The target was an Imm33 domain-containing immunity protein from Neisseriaceae. Its site combined strands bearing aromatic side chains, an acidic helical stretch and the neighboring loops.

Target sequence: MNAFAQALSSALDRCIATNTVAKQNRPVGFLYREAPVFENDSGWRFFSGDETDEYTDDPDNFSIVSLADIAKTNPETAALLSQPEGSAWELAEDGTFQTVADWQPQD

Starting binder, a 126-residue nanobody: EVQLLESGGGLVQPGGSLRLSCAASGFLLVLSPMSWVRQAPGKGPEWVSGIRSIRGKTYYADSVQGRFTISRDNSKNTLYLQMNSLRAEDTAVYYCARLRPGSFDDPNGGLDYDSRGQGTLVTVSS

The predicted pose of the binder on its target:
């Protein structure tokens, strides 16, 4: 049952990443999970962490990609991907992801 | 095809409240900066409120600050405008609009949209 459910989740999961991550292969520095907004959407959103608000206002600066591909190139994020909607993490100086307390999408 | 469909307008007394909805299709609302624009009879369009894509920082015209709240539900691809403490001068047709990229970086950009809906009429009258 759990293995079957996980296989379906992994096979169907897509995510949104900024092109700094998805196309330029910069490391993920910030990620958060929201409710799915398209078919097979995991709800995960990935950023290198240095994007400006102006950069993220342009839909052309994002890609819909495989969650598994992001986890493969950013293995330190893999342990976080079971976390629920509303979760947010940023990369700390010690190389670990830390929760972002009281984070809201409107920040 | 990009479509925006506003609803929720109506007749309300001064001091009353309304919530407008804007159902979006043909694009991902979460990835687009959006705004509410209104046009009173015989007047030009007036920017009311805006929301950035993704993180969703919100902005308001001085005339509505503290009374109106823009929000969205990304899973329903729907934008909202909660209007409280309504006044006669809020009477207008309200449109939701998808802004062109860079609109929040341009002082004239709040009305620089590439798509808008048909509008929903809000009448505030005693």
């Amino acid at each position: 049952m759990n293995a079957f459910a996980q296989a379906l989740s992994s096979a169907l999961d897509r995510c949104i990443a900024t092109n700094t991550v998805a196309k330029q292969n910069r490391p993920v520095g910030f990620l958060y999970r929201e409710a799915p907004v398209f078919e097979n959407d995991s709800g995960w959103r990935f950023f290198s962490g240095d994007e400006t608000d102006e950069y993220t206002d342009d839909p052309d600066n994002f890609s819909i990609v495989s969650l598994a591909d992001i986890a493969k190139t950013n293995p330190e994020t893999a342990a976080l991907l079971s976390q629920p909607e509303g979760s947010a993490w940023e990369l700390a100086e010690d190389g670990t992801f830390q929760t972002v307390a009281d984070w809201q999408p409107q920040d | 095809e990009v479509q925006l469909l506003e609803s929720g307008g109506g007749l309300v007394q001064p001091g009353g409240s309304l919530r407008l909805s804007c159902a979006a299709s043909g694009f991902l609302l979460v990835l687009s900066p959006m705004s509410w624009v209104r046009q009173a009879p015989g007047k030009g369009p007036e920017w009311v409120s805006g929301i950035r894509s993704i993180r969703g920082k919100t902005y308001y015209a001085d005339s509505v600050q503290g009374r109106f709240t823009i929000s969205r539900d990304n899973s329903k691809n729907t934008l909202y405008l909660q209007m409280n403490s309504l006044r006669a001068e809020d009477t207008a047709v309200y449109y939701c609009a998808r802004l062109r990229p860079g609109s929040f970086d341009d002082p004239n950009g709040g009305l620089d949209y590439d798509s808008r809906g048909q509008g929903t009429l809000v009448t505030v009258s005693s």

Residues are numbered sequentially along each chain, not by an antibody scheme. All structures and binding effects here were computed, and experiments might show something different. Each variant was compared with the parent sequence, the best design up to that point.

## Tryptophan at 54

There was reason to expect that changing isoleucine 54 to tryptophan would make binding much weaker. In the binder's CDR2 loop, Ile54 had rested against the target's Tyr32, Phe47 and Phe62. The variant could not be placed reliably, perhaps because a large, rigid indole did not fit among those rings.

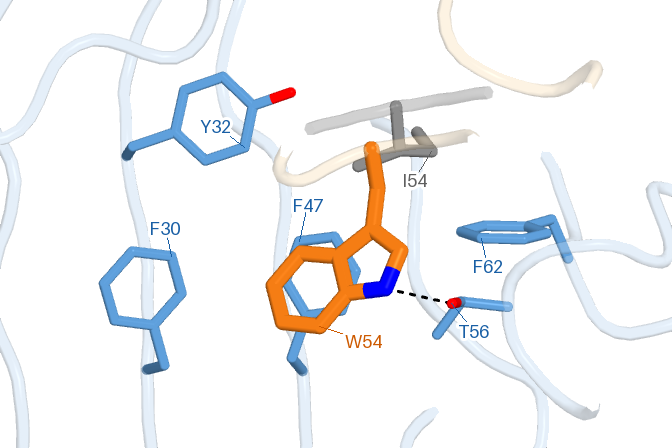
Isoleucine 54 (gray) to tryptophan (orange), with target residues including Tyr32, Phe47 and Phe62 in blue. Here and below, any dashes link polar atoms that lie close in one sampled model; the text follows the consensus of the predictions, so the two can differ.

## Asparagine at 53

Serine 53 to asparagine, placed in the parent sequence, shifted predicted binding sharply for the worse. Ser53 in CDR2 had hydrogen-bonded to the target's Asp57 and the backbone of its Thr56. No dependable complex emerged with asparagine, suggesting too little room for a larger side chain.

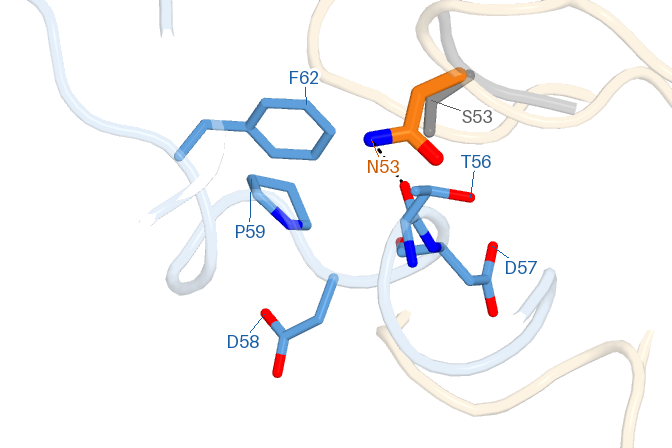
Serine 53 to asparagine, beside target Thr56 and Asp57.

## Glycine at 31

With leucine 31 changed to glycine, the binder was predicted to bind far less strongly. Leu31 in CDR1 had covered the target's Ile16, Pro59 and Phe62. Glycine offers no side chain to this hydrophobic patch, which may explain why the binding mode became uncertain.

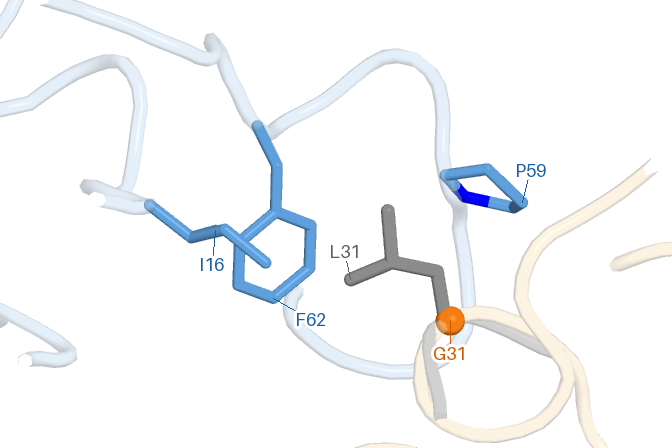
Leucine 31 to glycine, overlaid on the parent's pose near target Ile16, Pro59 and Phe62.

## Asparagine at 52

Arginine 52 to asparagine probably made a much worse binder, as modelled. Arg52 in CDR2 had lain against the target's Asp53 and Asp57, forming a salt bridge with the latter. Short, neutral asparagine presumably could not replace that pairing, and the variant found no convincing placement.

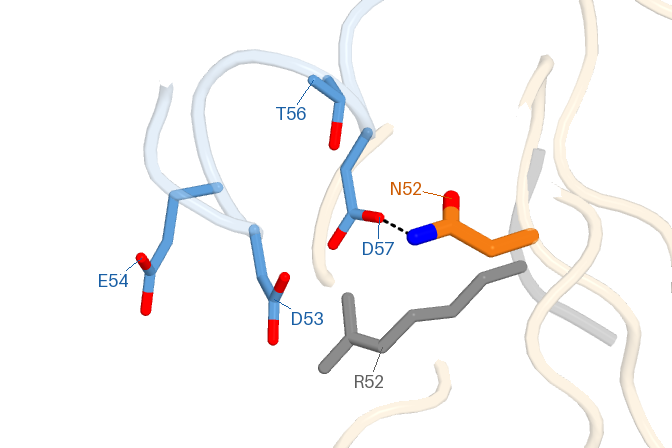
Arginine 52 to asparagine, facing target Asp53, Glu54 and Asp57.

## Glutamate at 105

Changing aspartate 105 to glutamate was expected to strengthen binding. Asp105 in CDR3 had sat near the like-charged target Glu54. Glutamate, one methylene longer, pressed against that residue but also approached the target's negative Asp57, so the contacts did not clearly explain the gain. This variant became the parent sequence.

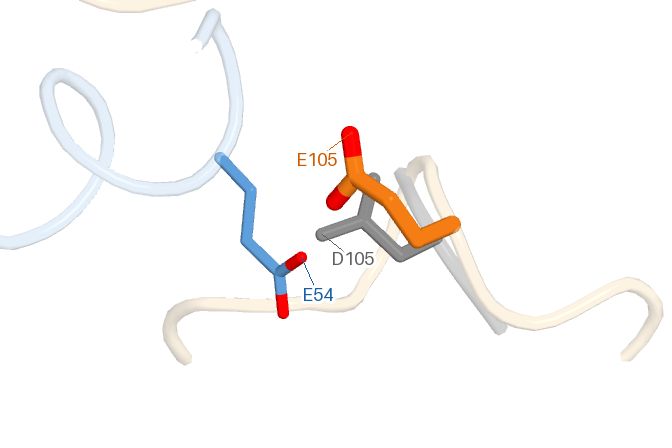
Aspartate 105 to glutamate, next to target Glu54.

## Tyrosine at 31

Introducing leucine 31 to tyrosine caused a large unfavorable shift in computed binding. Leucine had fitted against the target's Ile16, Pro59 and Phe62, whereas tyrosine left the complex poorly defined. Together with the glycine result, this suggested that the patch suited a medium-sized nonpolar side chain.

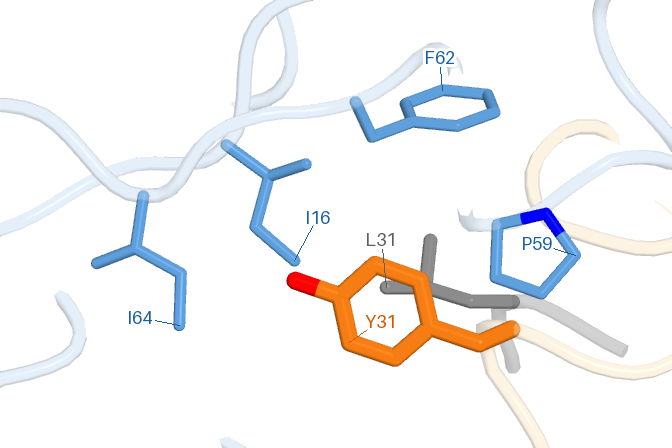
Leucine 31 to tyrosine, near target Ile16, Pro59, Phe62 and Ile64.

## Arginine at 105

After the substitution of glutamate 105 to arginine, the binder was predicted to hold the target much less tightly. Arginine kept the contact with target Glu54 and replaced a like-charge pairing with a salt bridge. That looked favorable, and the contacts did not account for the loss. Glu105 stayed in the binder.

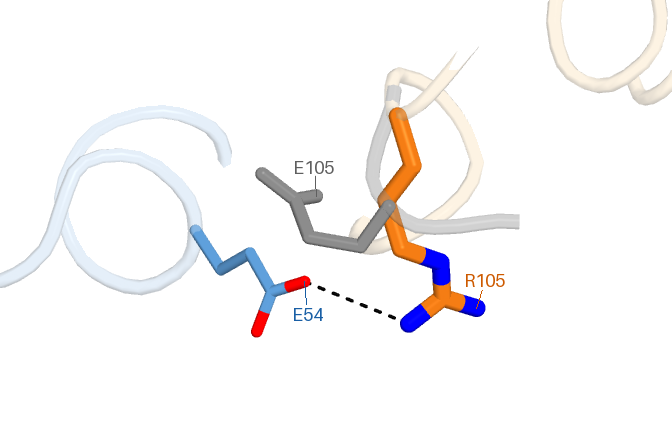
Glutamate 105 to arginine, alongside target Glu54.

## Methionine at 54

Isoleucine 54 to methionine gave what was probably a better binder, according to the prediction. Methionine retained the target's Phe47 and Phe62 as partners and touched its Arg45 in place of Tyr32. A flexible, unbranched chain with a polarizable sulfur may have followed this aromatic surface more closely. Met54 joined Glu105 in the parent sequence.

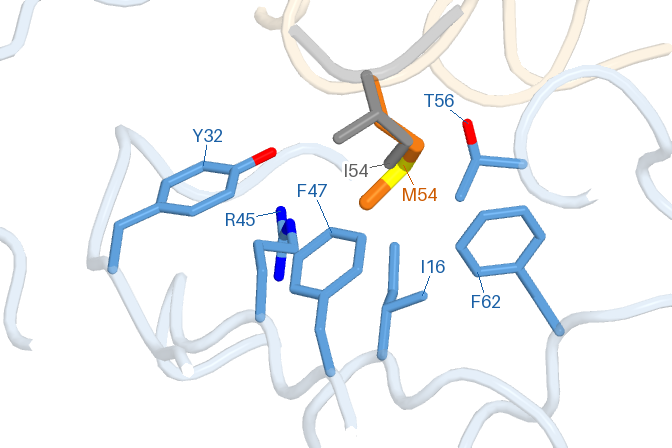
Isoleucine 54 to methionine, among target Tyr32, Arg45, Phe47 and Phe62.

## Isoleucine at 28, tyrosine at 52

There were grounds to expect far weaker binding from leucine 28 to isoleucine combined with arginine 52 to tyrosine. Leu28 in CDR1 had only grazed the target's Val37, Phe38 and Ile64, while Arg52 by then formed salt bridges to both target Asp53 and Asp57. The variant had no trustworthy bound arrangement. Losing the charge seemed the likelier cause, although neither substitution was tested alone.

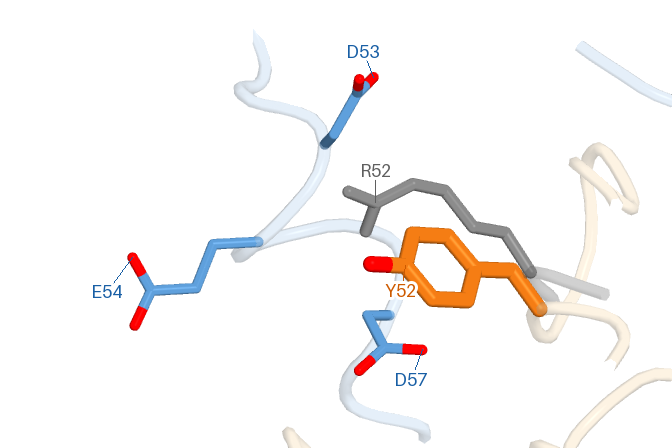
Arginine 52 to tyrosine, facing target Asp53, Glu54 and Asp57.

## Serine at 101

Proline 101 to serine, made in the parent sequence, lowered predicted binding greatly. Pro101 in CDR3 had leaned on target Asp58, but serine made no lasting contact. Elsewhere, the binder's Leu31 and Glu105 lost their packing against target Pro59 and Glu54, respectively, and its Ser53 lost a backbone hydrogen bond to target Asp57. Proline's rigid ring may have steadied the wider interface.

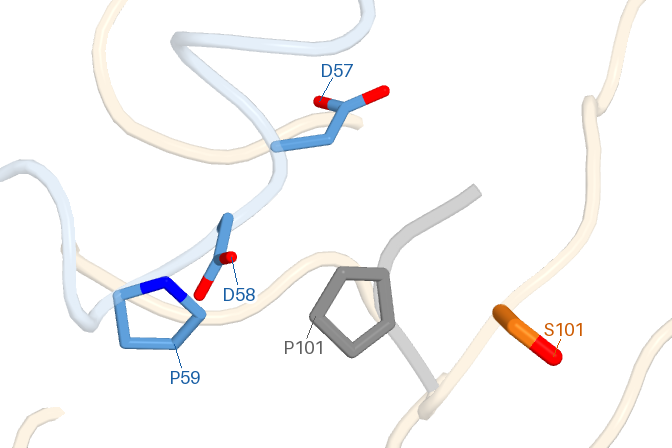
Proline 101 to serine, near target Asp57, Asp58 and Pro59.

## Tyrosine at 32, alanine at 53

With serine 32 changed to tyrosine and serine 53 to alanine, the binder was predicted to bind more strongly. In CDR1, the new ring lay against target Pro59, which Ser32 had scarcely reached and Leu31 now released. Ala53 gave up the hydrogen bond to target Thr56, but kept its backbone bond to Asp57 and nestled against that residue. The binder's Arg55 also gained contact with the target's Tyr32.

Aromatic rings often pair well with proline, though neither substitution could be credited alone. Both were carried forward.

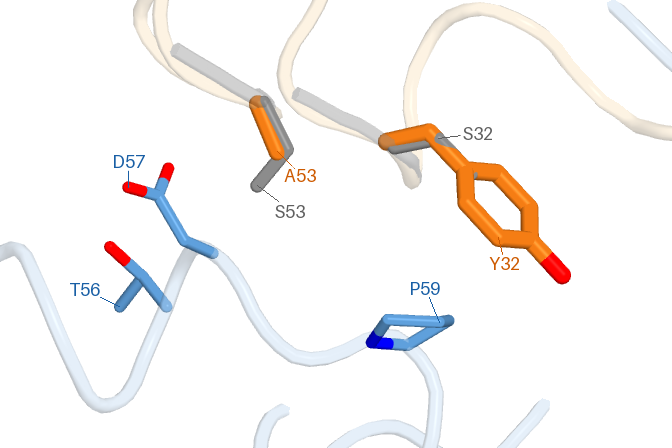
Serine 32 to tyrosine and serine 53 to alanine, with target Thr56, Asp57 and Pro59.

## Tyrosine at 28

Leucine 28 to tyrosine was modelled as probably a neutral change. Leucine had merely brushed the target's Val37 and Phe38. Tyrosine settled against Phe38, while the binder's Arg55 lost contact with target Tyr32, so the effects may have cancelled. The parent sequence kept leucine.

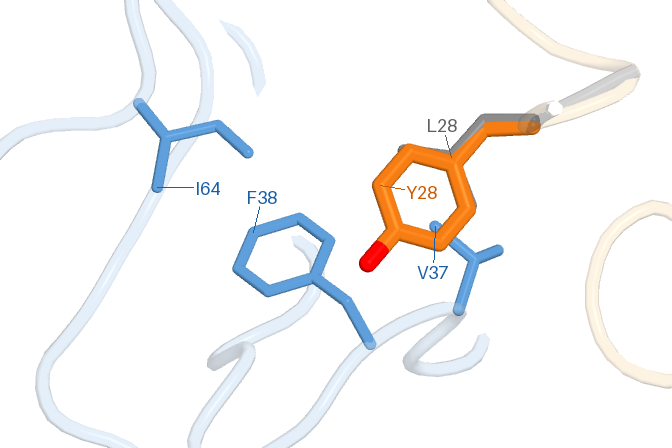
Leucine 28 to tyrosine, beside target Val37, Phe38 and Ile64.

## Isoleucine at 54

Returning methionine 54 to isoleucine was expected to weaken binding. Isoleucine still met the target's Phe47 and Phe62 but exchanged Arg45 for Tyr32, which the binder's Arg55 no longer rested against. This supported the earlier preference for an unbranched chain, and Met54 remained.

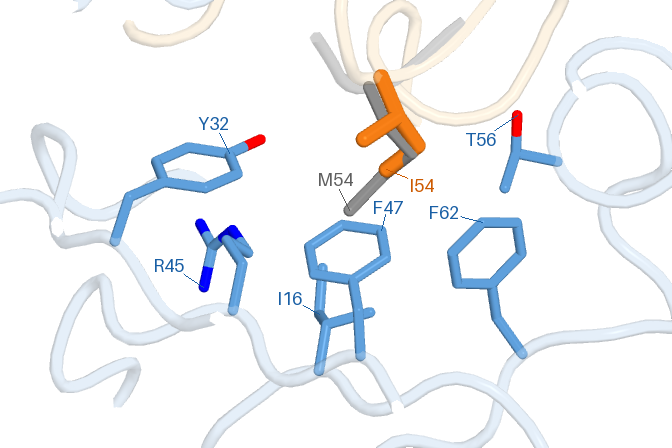
Methionine 54 to isoleucine, among target Tyr32, Arg45, Phe47 and Phe62.

## Serine at 52, alanine at 55

Arginine 52 to serine and arginine 55 to alanine, introduced together, moved computed binding steeply downward. In CDR2, Arg52 had paired with the target's Asp53 and Asp57, and Arg55 had lain against its Phe30 and Tyr32. The short replacements presumably reached neither surface, and no reliable complex was found. Their separate costs remained unknown.

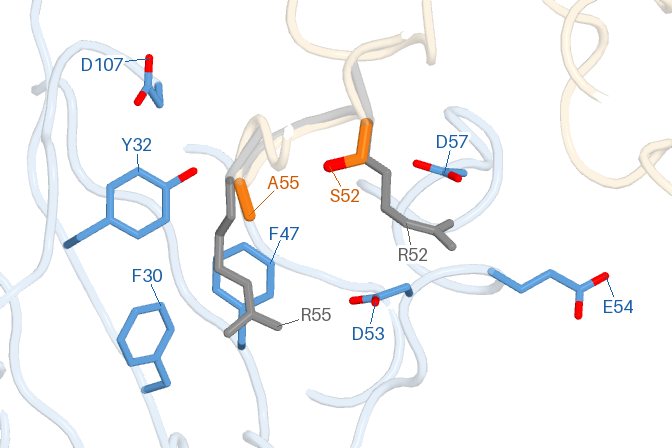
Arginine 52 to serine and arginine 55 to alanine, overlaid on the parent's pose near target Phe30, Tyr32, Asp53 and Asp57.

## Histidine at 102

With glycine 102 changed to histidine, the binder was predicted to bind about as strongly as before. Gly102 in CDR3 had hardly met target Glu54, whereas histidine rested against it and formed a hydrogen bond. Loss of the contact between binder Arg55 and target Tyr32 may have offset this. The substitution was not kept.

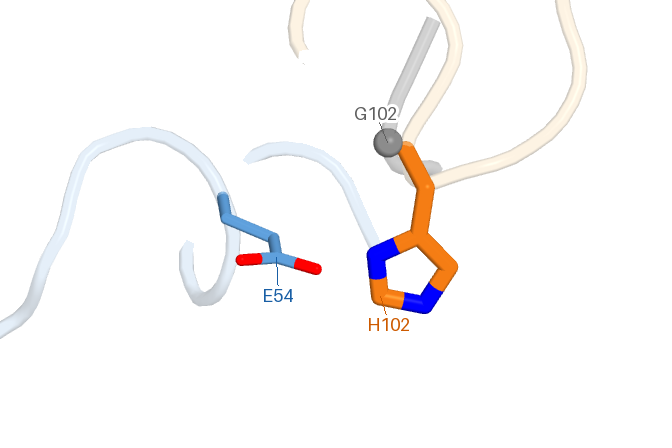
Glycine 102 to histidine, next to target Glu54.

## Isoleucine at 54, aspartate at 105

Methionine 54 to isoleucine with glutamate 105 to aspartate probably made a far worse binder, by prediction. Ile54 touched the target's Phe47 and Phe62 but not Arg45, while Asp105 still lay against the like-charged target Glu54. The binder's Leu31 and Arg55 also parted from target Ile16 and Tyr32, respectively. The drop exceeded that for isoleucine alone, suggesting that aspartate added a cost, and neither substitution was retained.

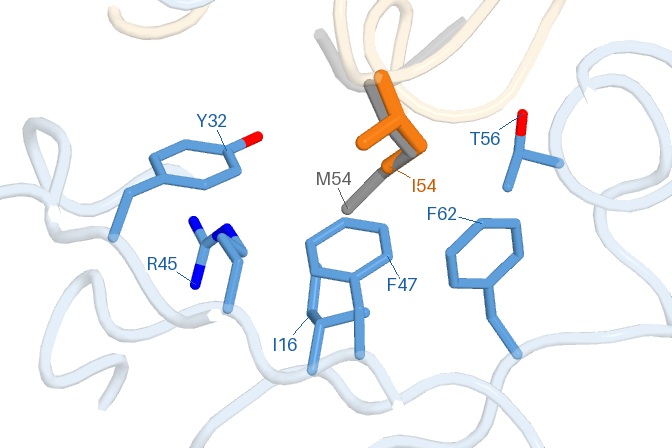
Methionine 54 to isoleucine, with target Ile16, Arg45, Phe47 and Phe62.

## The resulting design

The best design carried serine 32 to tyrosine, serine 53 to alanine, isoleucine 54 to methionine and aspartate 105 to glutamate. It was predicted to bind far better than the starting nanobody, with a confidently modelled interface.

Final sequence: EVQLLESGGGLVQPGGSLRLSCAASGFLLVLYPMSWVRQAPGKGPEWVSGIRAMRGKTYYADSVQGRFTISRDNSKNTLYLQMNSLRAEDTAVYYCARLRPGSFEDPNGGLDYDSRGQGTLVTVSS

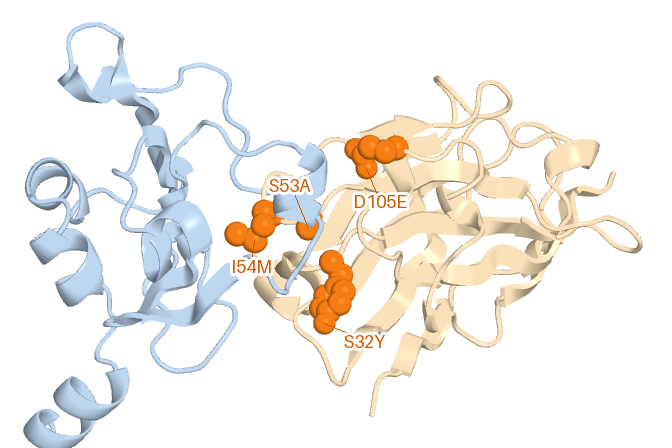
The final complex, with the target pale blue, the binder pale orange and the substituted side chains as orange spheres.

Against the target's hydrophobic strands, the predictions favored a binder with medium-sized leucine at 31 and flexible methionine at 54. At the acidic helix, they favored arginine at 52, bridging target Asp53 and Asp57, and a small residue at 53. Alanine there was favored jointly with tyrosine at 32, which covered target Pro59. The binder's Arg55 lay against aromatic rings but was never tested alone. In CDR3, proline was preferred at 101 and glutamate at 105, despite the acidic surroundings.

The predictions argued against glycine at 31, bulky aromatics at 31 or 54, asparagine at 53, serine at 101 and removing the positive charge at 52. They also gave no support to adding contacts for their own sake: new ones at 28 and 102 brought no computed gain, and arginine at 105 greatly weakened predicted binding even though it formed a salt bridge.